# How do mutations change a nanobody's fit to a clostridial DUF5659 protein?

The starting design is a 120-residue nanobody (VHH) modelled against a DUF5659 domain-containing protein from Clostridia, possibly a single domain of it.

Starting nanobody: EVQLAESGGGLVEPGGSLRLSCAASGRISNVQLFGWGRQAPGKQRELVATISDDGDTHYVDSVKGRFTISRDNAKNTVYLQMNSLKPEDTAVYYCNAFRGGGRFRFGPSWGQGTQVTVSS

Target: MREYRTKSINIATVLLTQGVKLKRVEGDREKYFVFEDTEDRPKIIQDFINKELKVNINDFLNNQKNLKNLIFS

The predicted pose of the binder on its target:
Amino acid sequence: MREYRTKSINIATVLLTQGVKLKRVEGDREKYFVFEDTEDRPKIIQDFINKELKVNINDFLNNQKNLKNLIFS
Amino acid sequence: EVQLAESGGGLVEPGGSLRLSCAASGRISNVQLFGWGRQAPGKQRELVATISDDGDTHYVDSVKGRFTISRDNAKNTVYLQMNSLKPEDTAVYYCNAFRGGGRFRFGPSWGQGTQVTVSS
């Protein structure tokens, strides 16, 4: 199984919002989000970087909140 | 909504063992990760162990080799076996269920906690 890991909470939130599966969180002080990689992942990230990615804003905000709640108190 | 009930905490001497249980109920079919976090007095809660729906596990370095997370899908229960306990492990331990991914889903659920105290 191919995996993609990132320490960027923004990228992790984008991936969650696009339906990419979060497999685990690694690290103690500096957290890494490890996702099940997909063929679409490079394009998703490129679209995000280029300010071309369209997402439901409520989904993004809720996923960001949930991800922060998972790794912070 | 997911309901989580932790049990199994207690007072134990250094070097001892405890097994925590977390009974999960409600809308648990889409839970991607179960986990255990702990919060010592005056500190932020830290995630110490996770188990994915595929059975993949991860531990923070401070507990690796001493703690084992497992799940029983038939009982919808997640366990944390804690061996070689140290005073530094003293905390309230919370069970977690994370239902992320895709469309908005209910966020992480945390239980009410079970106290673990490691003291001479």

Numbering runs sequentially along each chain. The binder's CDR2 loop faces a basic patch, where its Asp53, Asp54 and Asp56 form salt bridges with target Lys21, Lys23 and Arg24, respectively. In CDR3, binder Phe98 rests against target Leu16, Leu22, Asn66, Leu67 and Leu70, while the framework touches the target's C-terminal end.

All structures and effects on binding here come from computation, not experiment. Each variant is built on and compared with the working design, the best one so far.

## 1. L33T+F98Y+G102T+F104I

How well does the nanobody bind after L33T+F98Y+G102T+F104I?

Probably less well than before. Binder Leu33 originally leans on target Arg24, Phe98 covers the target's leucines, and Gly102 makes a backbone hydrogen bond with target Leu16. The variant cannot be placed reliably, so its contacts offer no explanation.

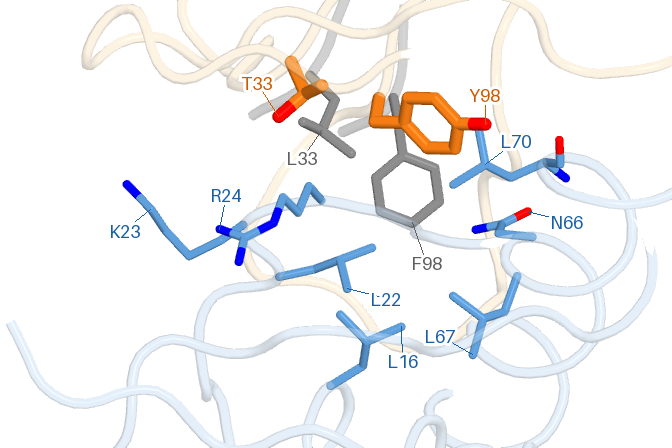
F98Y+L33T laid onto the earlier pose near target Leu16, Leu22, Arg24 and Leu70, with old side chains gray, new ones orange and target residues blue. In every panel, a dashed line is a polar contact in that particular model; the text counts only contacts that most of the models share.

## 2. L33G+G102L+F104D+P108A

Does L33G+G102L+F104D+P108A send binding up or down, or leave it flat?

Down, by prediction. Glycine and alanine remove nonpolar surface where binder Leu33 meets target Arg24 and binder Pro108 meets target Asn66 and Asn69. That may cost packing, but there is no dependable pose to check.

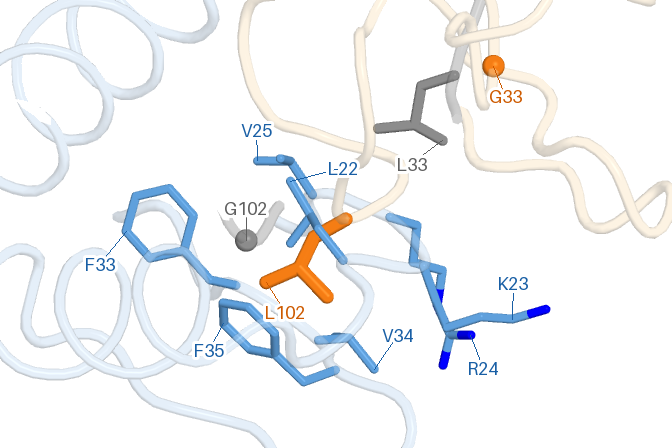
G102L+L33G laid onto the earlier pose near target Leu22, Lys23, Arg24 and Val25.

## 3. H58G+F104S

In which direction, if any, does H58G+F104S move binding?

Upward: predicted binding improves greatly. Binder His58 lies against target Arg24 and Glu26, which glycine only grazes. Removing the ring may let the target's strand settle closer, since binder Leu47 and Thr50 both gain contact with target Val25. Binder Ser104 also makes a backbone hydrogen bond to target Asn62, which phenylalanine hardly reached. Either mutation could be responsible, and both enter the working design.

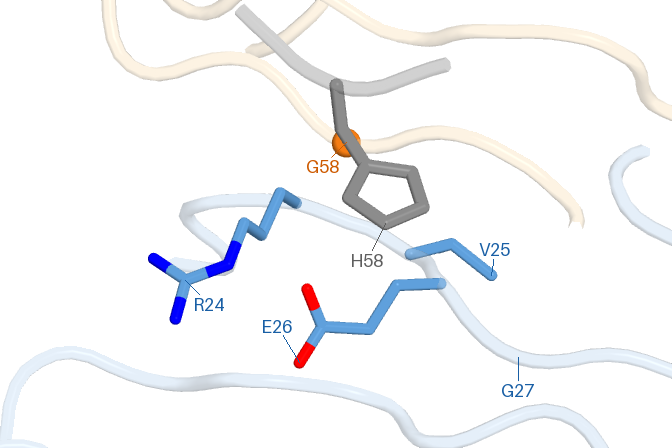
H58G beside target Arg24, Val25, Glu26 and Gly27.

## 4. L33V+N96H+F98L+S104G

How does L33V+N96H+F98L+S104G rate as a change to binding?

Very harmful, most likely. Binder Leu98 keeps target Asn66 but gives up the ring's packing against Leu16, Leu67 and Leu70. Binder Val33 and Gly104 preserve their predecessors' contacts, and His96 gains target Leu70. Hydrogen bonds to target Asn63 and Ser73 disappear elsewhere, so the cost may be spread across the interface.

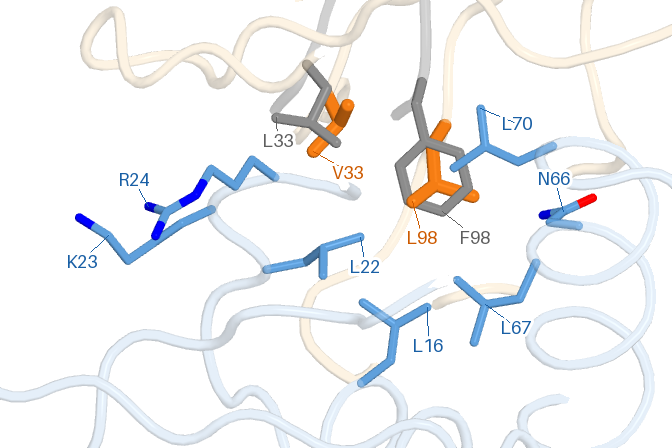
F98L+L33V near target Leu16, Leu22, Asn66, Leu67 and Leu70.

## 5. Q32W+D56W+F98I

Does Q32W+D56W+F98I reduce binding?

Yes, predicted binding falls sharply. Binder Trp32 adds packing but loses glutamine's hydrogen bond to the backbone of target Leu22. Binder Trp56 forfeits the salt bridges to target Lys23 and Arg24, while Ile98 keeps phenylalanine's partners. The added bulk seems a poor exchange for matched polar contacts.

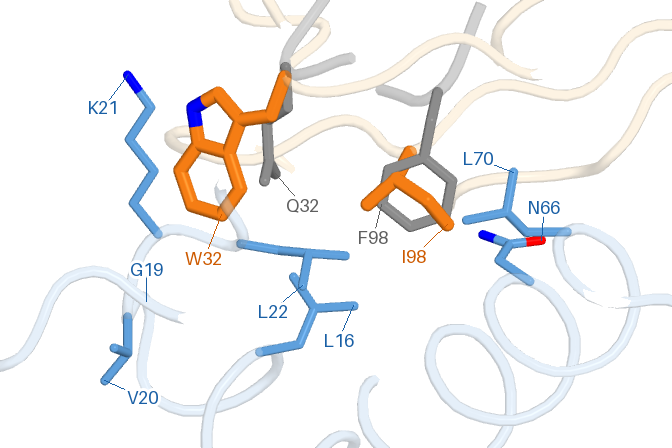
F98I+Q32W near target Leu16, Val20, Lys21, Leu22 and Leu70.

## 6. F98V+G101Q+G102H

After F98V+G101Q+G102H, how well does the nanobody bind?

Probably far less well. Of phenylalanine's partners, binder Val98 retains only target Leu70. Both binder glycines had backbone hydrogen bonds to target Asn63; now Gln101 rests on target Thr17 and Gly19, and His102 finds no lasting partner. Side chains here may disturb a turn that glycine adopts easily.

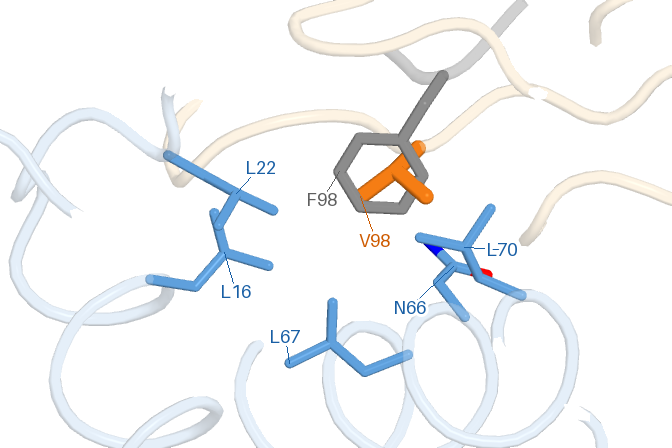
F98V among target Leu16, Leu22, Asn66, Leu67 and Leu70.

## 7. I28T+N96G+R103P

Is binding up, down or flat with I28T+N96G+R103P?

Up, in the model. Binder Thr28 and Gly96 make no stable target contact, and Pro103 only brushes target Asp59, where arginine had packed. Binder Ser104 switches its backbone hydrogen bond from target Asn62 to Asp59. Proline may stiffen the loop usefully, but the contacts do not clearly explain the gain. All three mutations are carried forward.

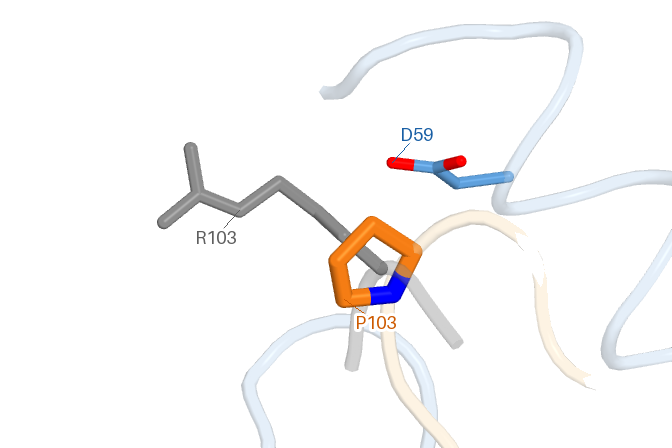
R103P beside target Asp59.

## 8. V31I+D56S+F98L

Which way, if at all, does binding shift with V31I+D56S+F98L?

Downward: it is predicted to weaken. Binder Ser56 still touches target Lys23 and hydrogen-bonds to Arg24, but lacks the charge for salt bridges. Binder Leu98 merely skims target Leu22 and Asn66, and position 31 stays out of contact. Lost charge pairing and looser packing could both contribute.

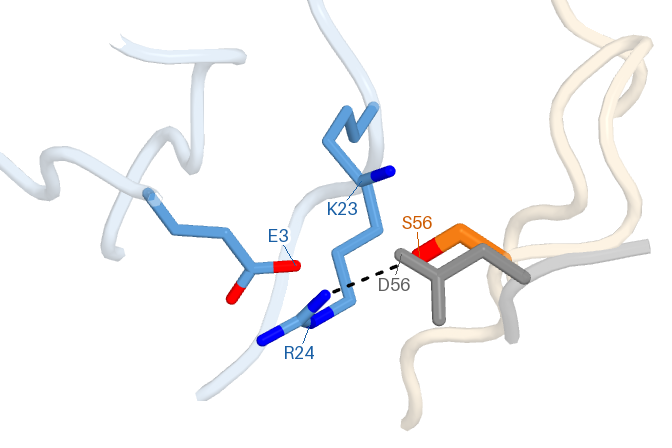
D56S near target Glu3, Lys23 and Arg24.

## 9. D54N+F98D+G107D

How should D54N+F98D+G107D be rated for binding?

Severely harmful, most likely. The nanobody adopts a different pose. Binder residue 54 leaves its salt bridge with target Lys21 for contacts with Arg2 and Asp37, and binder Asp98 only grazes target Tyr4. Burying a carboxylate among leucines is costly, which may help drive the move.

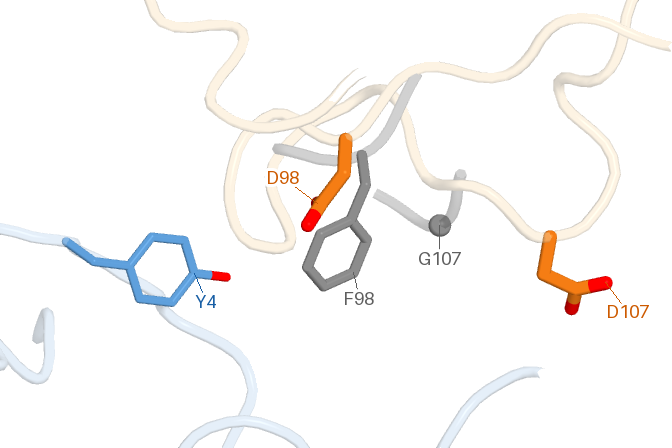
F98D+G107D with target Tyr4, the old binder laid onto the new pose.

## 10. F98W+R105Y+F106V+P108Y

Does F98W+R105Y+F106V+P108Y weaken binding?

Yes, by a wide computed margin. Binder Trp98 still covers the target's leucines, and Tyr108 keeps target Asn69 and Leu70. However, binder residue 105 loses backbone hydrogen bonds to target Asn62 and Asn66, and 106 loses its bond to Asn66. The larger rings may keep CDR3 from lying properly along the helix.

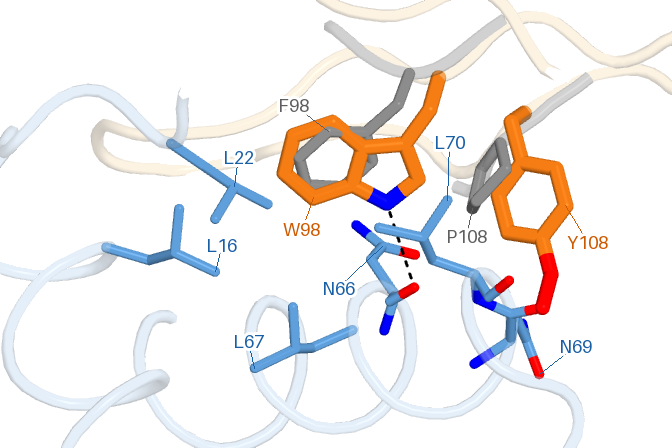
F98W+P108Y near target Leu16, Leu22, Asn66, Asn69 and Leu70.

## 11. L33F+D56Q

How well does the L33F+D56Q variant bind?

Probably much less well than the working design. Glutamine removes the charge that pairs binder Asp56 with target Lys23 and Arg24, and phenylalanine adds bulk where binder Leu33 meets target Leu22. The resulting pose is too uncertain to show which matters.

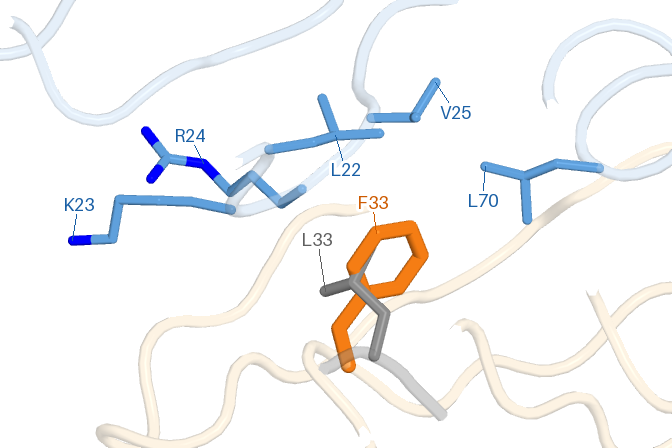
L33F near target Leu22, Lys23, Arg24, Val25 and Leu70.

## 12. L33D+G58R+F106L+G107R

Up, down or flat: where does L33D+G58R+F106L+G107R take binding?

Far down, by prediction, and no trustworthy pose emerges. In the old arrangement, binder Asp33 would put a charge against target Leu22, and binder Arg58 would bring bulk and like charge toward target Arg24. Both are plausible penalties.

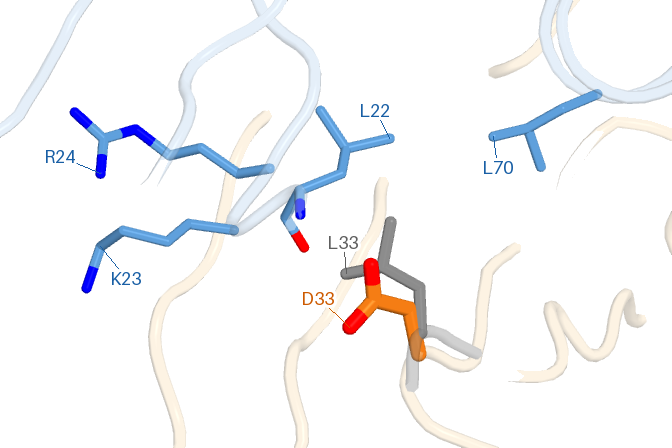
L33D laid onto the earlier pose near target Leu22, Lys23, Arg24 and Leu70.

## 13. D53F+Y59G+F98M+G102D

What direction does binding take with D53F+Y59G+F98M+G102D?

Steeply downward, in the model. Binder Phe53 loses the salt bridge to target Lys21, and binder Asp102 loses glycine's backbone bond to target Asn63. Binder Met98 holds only target Leu22. Binder Gly59 still pairs with the backbone of target Gly27 and adds Val25, apparently too little to compensate.

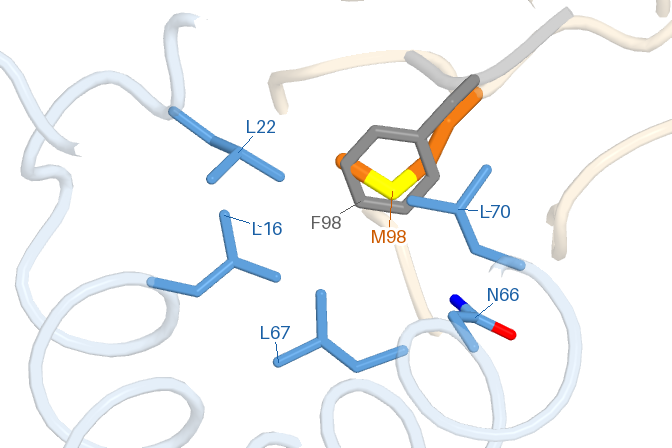
F98M among target Leu16, Leu22, Asn66, Leu67 and Leu70.

## 14. G96N+F98L+G100R+P108L

How does G96N+F98L+G100R+P108L rate for binding?

Beneficial, most likely. Binder Leu108 keeps proline's partners, target Asn66, Asn69 and Leu70, while binder Asn96, Leu98 and Arg100 touch the target only lightly. Elsewhere, binder Ser104 gains packing on target Thr17 and a side-chain hydrogen bond to Asp59, and binder Ser52 meets target Lys23.

The ring at 98 is thus dispensable in this setting, perhaps because the accompanying mutations help the loop resettle. No single mutation can take the credit, and all four join the working design.

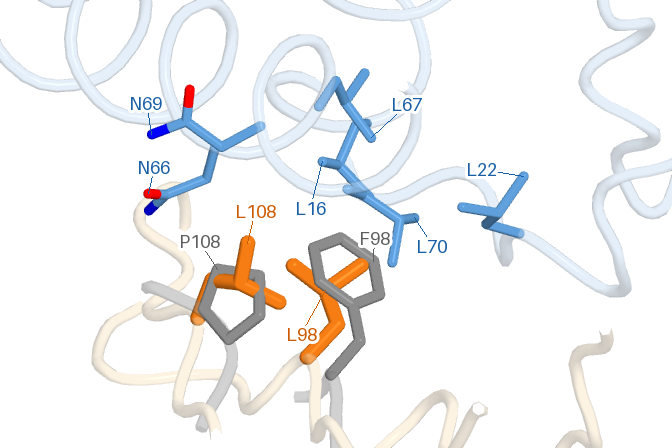
P108L+F98L near target Leu16, Leu22, Asn66, Asn69 and Leu70.

## 15. S104M+F106V

Does S104M+F106V reduce binding?

No, predicted binding holds about level. Binder Met104 trades serine's hydrogen bond to target Asp59 for packing on Gln18. Binder Val106 keeps target Leu16 and the backbone bonds to Asn62, Asn63 and Asn66, suggesting that the main chain does much of the work here. The working design is unchanged.

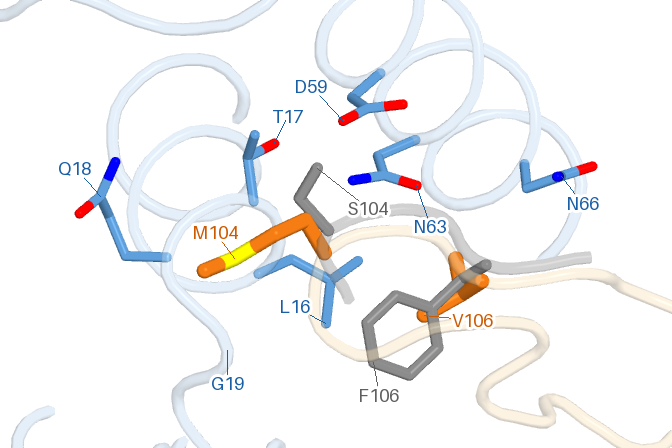
F106V+S104M near target Leu16, Thr17, Gln18, Asp59 and Asn63.

## 16. S52G+D53N

How well does the nanobody bind after S52G+D53N?

Probably about as well as before. Binder Gly52 nearly lets go of target Lys23, and binder Asn53 holds target Lys21 by a hydrogen bond instead of a salt bridge. A new bridge from binder Asp54 to target Lys23 may compensate. Neither mutation is kept.

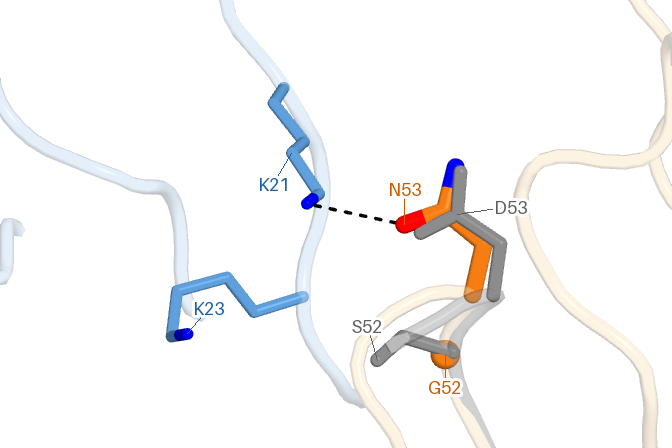
D53N+S52G beside target Lys21 and Lys23.

## 17. L33D+D56N+F106V

With L33D+D56N+F106V, is binding up, down or flat?

Sharply down, as computed. The pose shifts, and the binder loses residue 33's packing on target Leu22, residue 56's salt bridges and residue 106's bonds to the helix. Since F106V was tolerated alongside S104M, the two charge changes are the likelier causes.

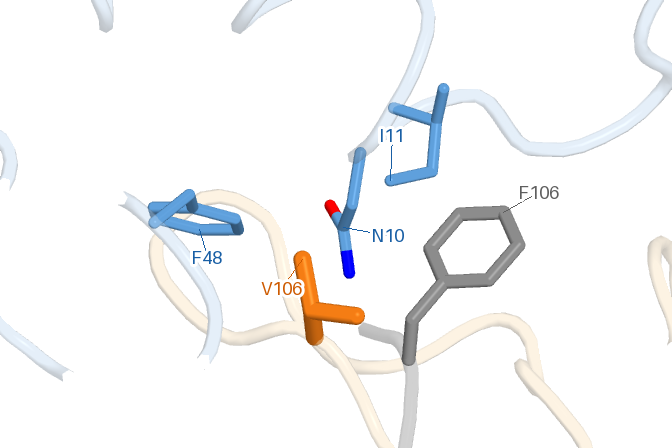
F106V with target Asn10, Ile11 and Phe48, the old binder laid onto the new pose.

## 18. N96I+S104T

In which direction, if any, does N96I+S104T shift binding?

Downward: it is expected to deteriorate. Binder Thr104 reproduces serine's contacts. Binder Ile96 reaches target Phe72, but binder Glu46 loses that contact and Arg45 loses its hydrogen bonds to target Ser73. This points tentatively to a disturbed hold on the target's tail.

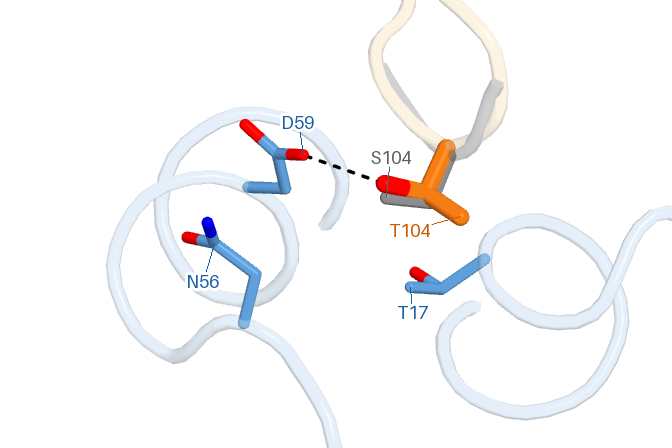
S104T near target Thr17, Asn56 and Asp59.

## 19. L33Y+D56P+F106V

What rating does L33Y+D56P+F106V earn for binding?

Very harmful, most likely. Binder Val106 preserves phenylalanine's contacts, and Tyr33 reaches target Leu70 as well as Leu22. Binder Pro56, however, cannot form salt bridges with target Lys23 and Arg24, and binder Gln32 and Leu47 lose hydrogen bonds to the target's backbone. These polar losses may outweigh the extra packing.

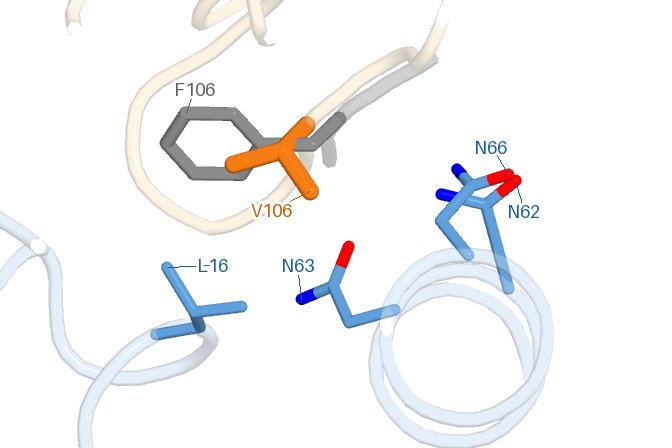
F106V near target Leu16, Asn62, Asn63 and Asn66.

## Which design comes out ahead?

Variant 14 does, with predicted binding far better than the start's. It carries I28T+H58G+F98L+G100R+R103P+F104S+P108L, with position 96 back at its original asparagine, and its interface is modelled with confidence.

Final nanobody: EVQLAESGGGLVEPGGSLRLSCAASGRTSNVQLFGWGRQAPGKQRELVATISDDGDTGYVDSVKGRFTISRDNAKNTVYLQMNSLKPEDTAVYYCNALRRGGPSRFGLSWGQGTQVTVSS

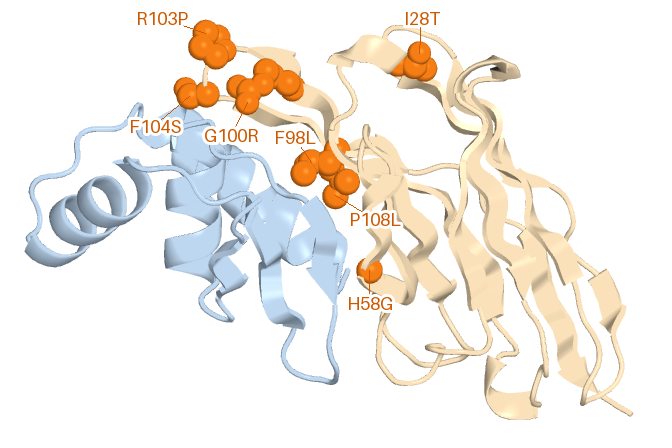
The final complex, with the target pale blue, the binder pale orange and side chains that differ from the start as orange spheres.

## What does this target want from a binder?

Mutations always came in groups, so preferences at single positions are inferences. The predictions favor an acidic CDR2 facing target Lys21, Lys23 and Arg24. Every variant that replaces binder Asp56 fares worse, whereas asparagine is tolerated at 53 with Asp54 nearby. They also favor binder Gln32 and Leu33 against target Leu22, and a small residue at 58, where the binder runs beside the target's strand.

Along the target's asparagine-rich helix, they favor a CDR3 that offers backbone hydrogen bonds from residues 104 to 106. Binder Ser104 and Arg105 engage target Asp59, phenylalanine or valine at 106 covers target Leu16, and binder Leu108 rests on target Asn66, Asn69 and Leu70. Position 98 suits a nonpolar residue, phenylalanine or leucine depending on the surrounding loop. Framework Arg45, Glu46 and Leu47 hold the target's tail.

The predictions argue against charge at binder positions 33 and 98, neutralizing Asp56, replacing Gly102, and adding aromatic bulk at the expense of salt bridges or backbone hydrogen bonds.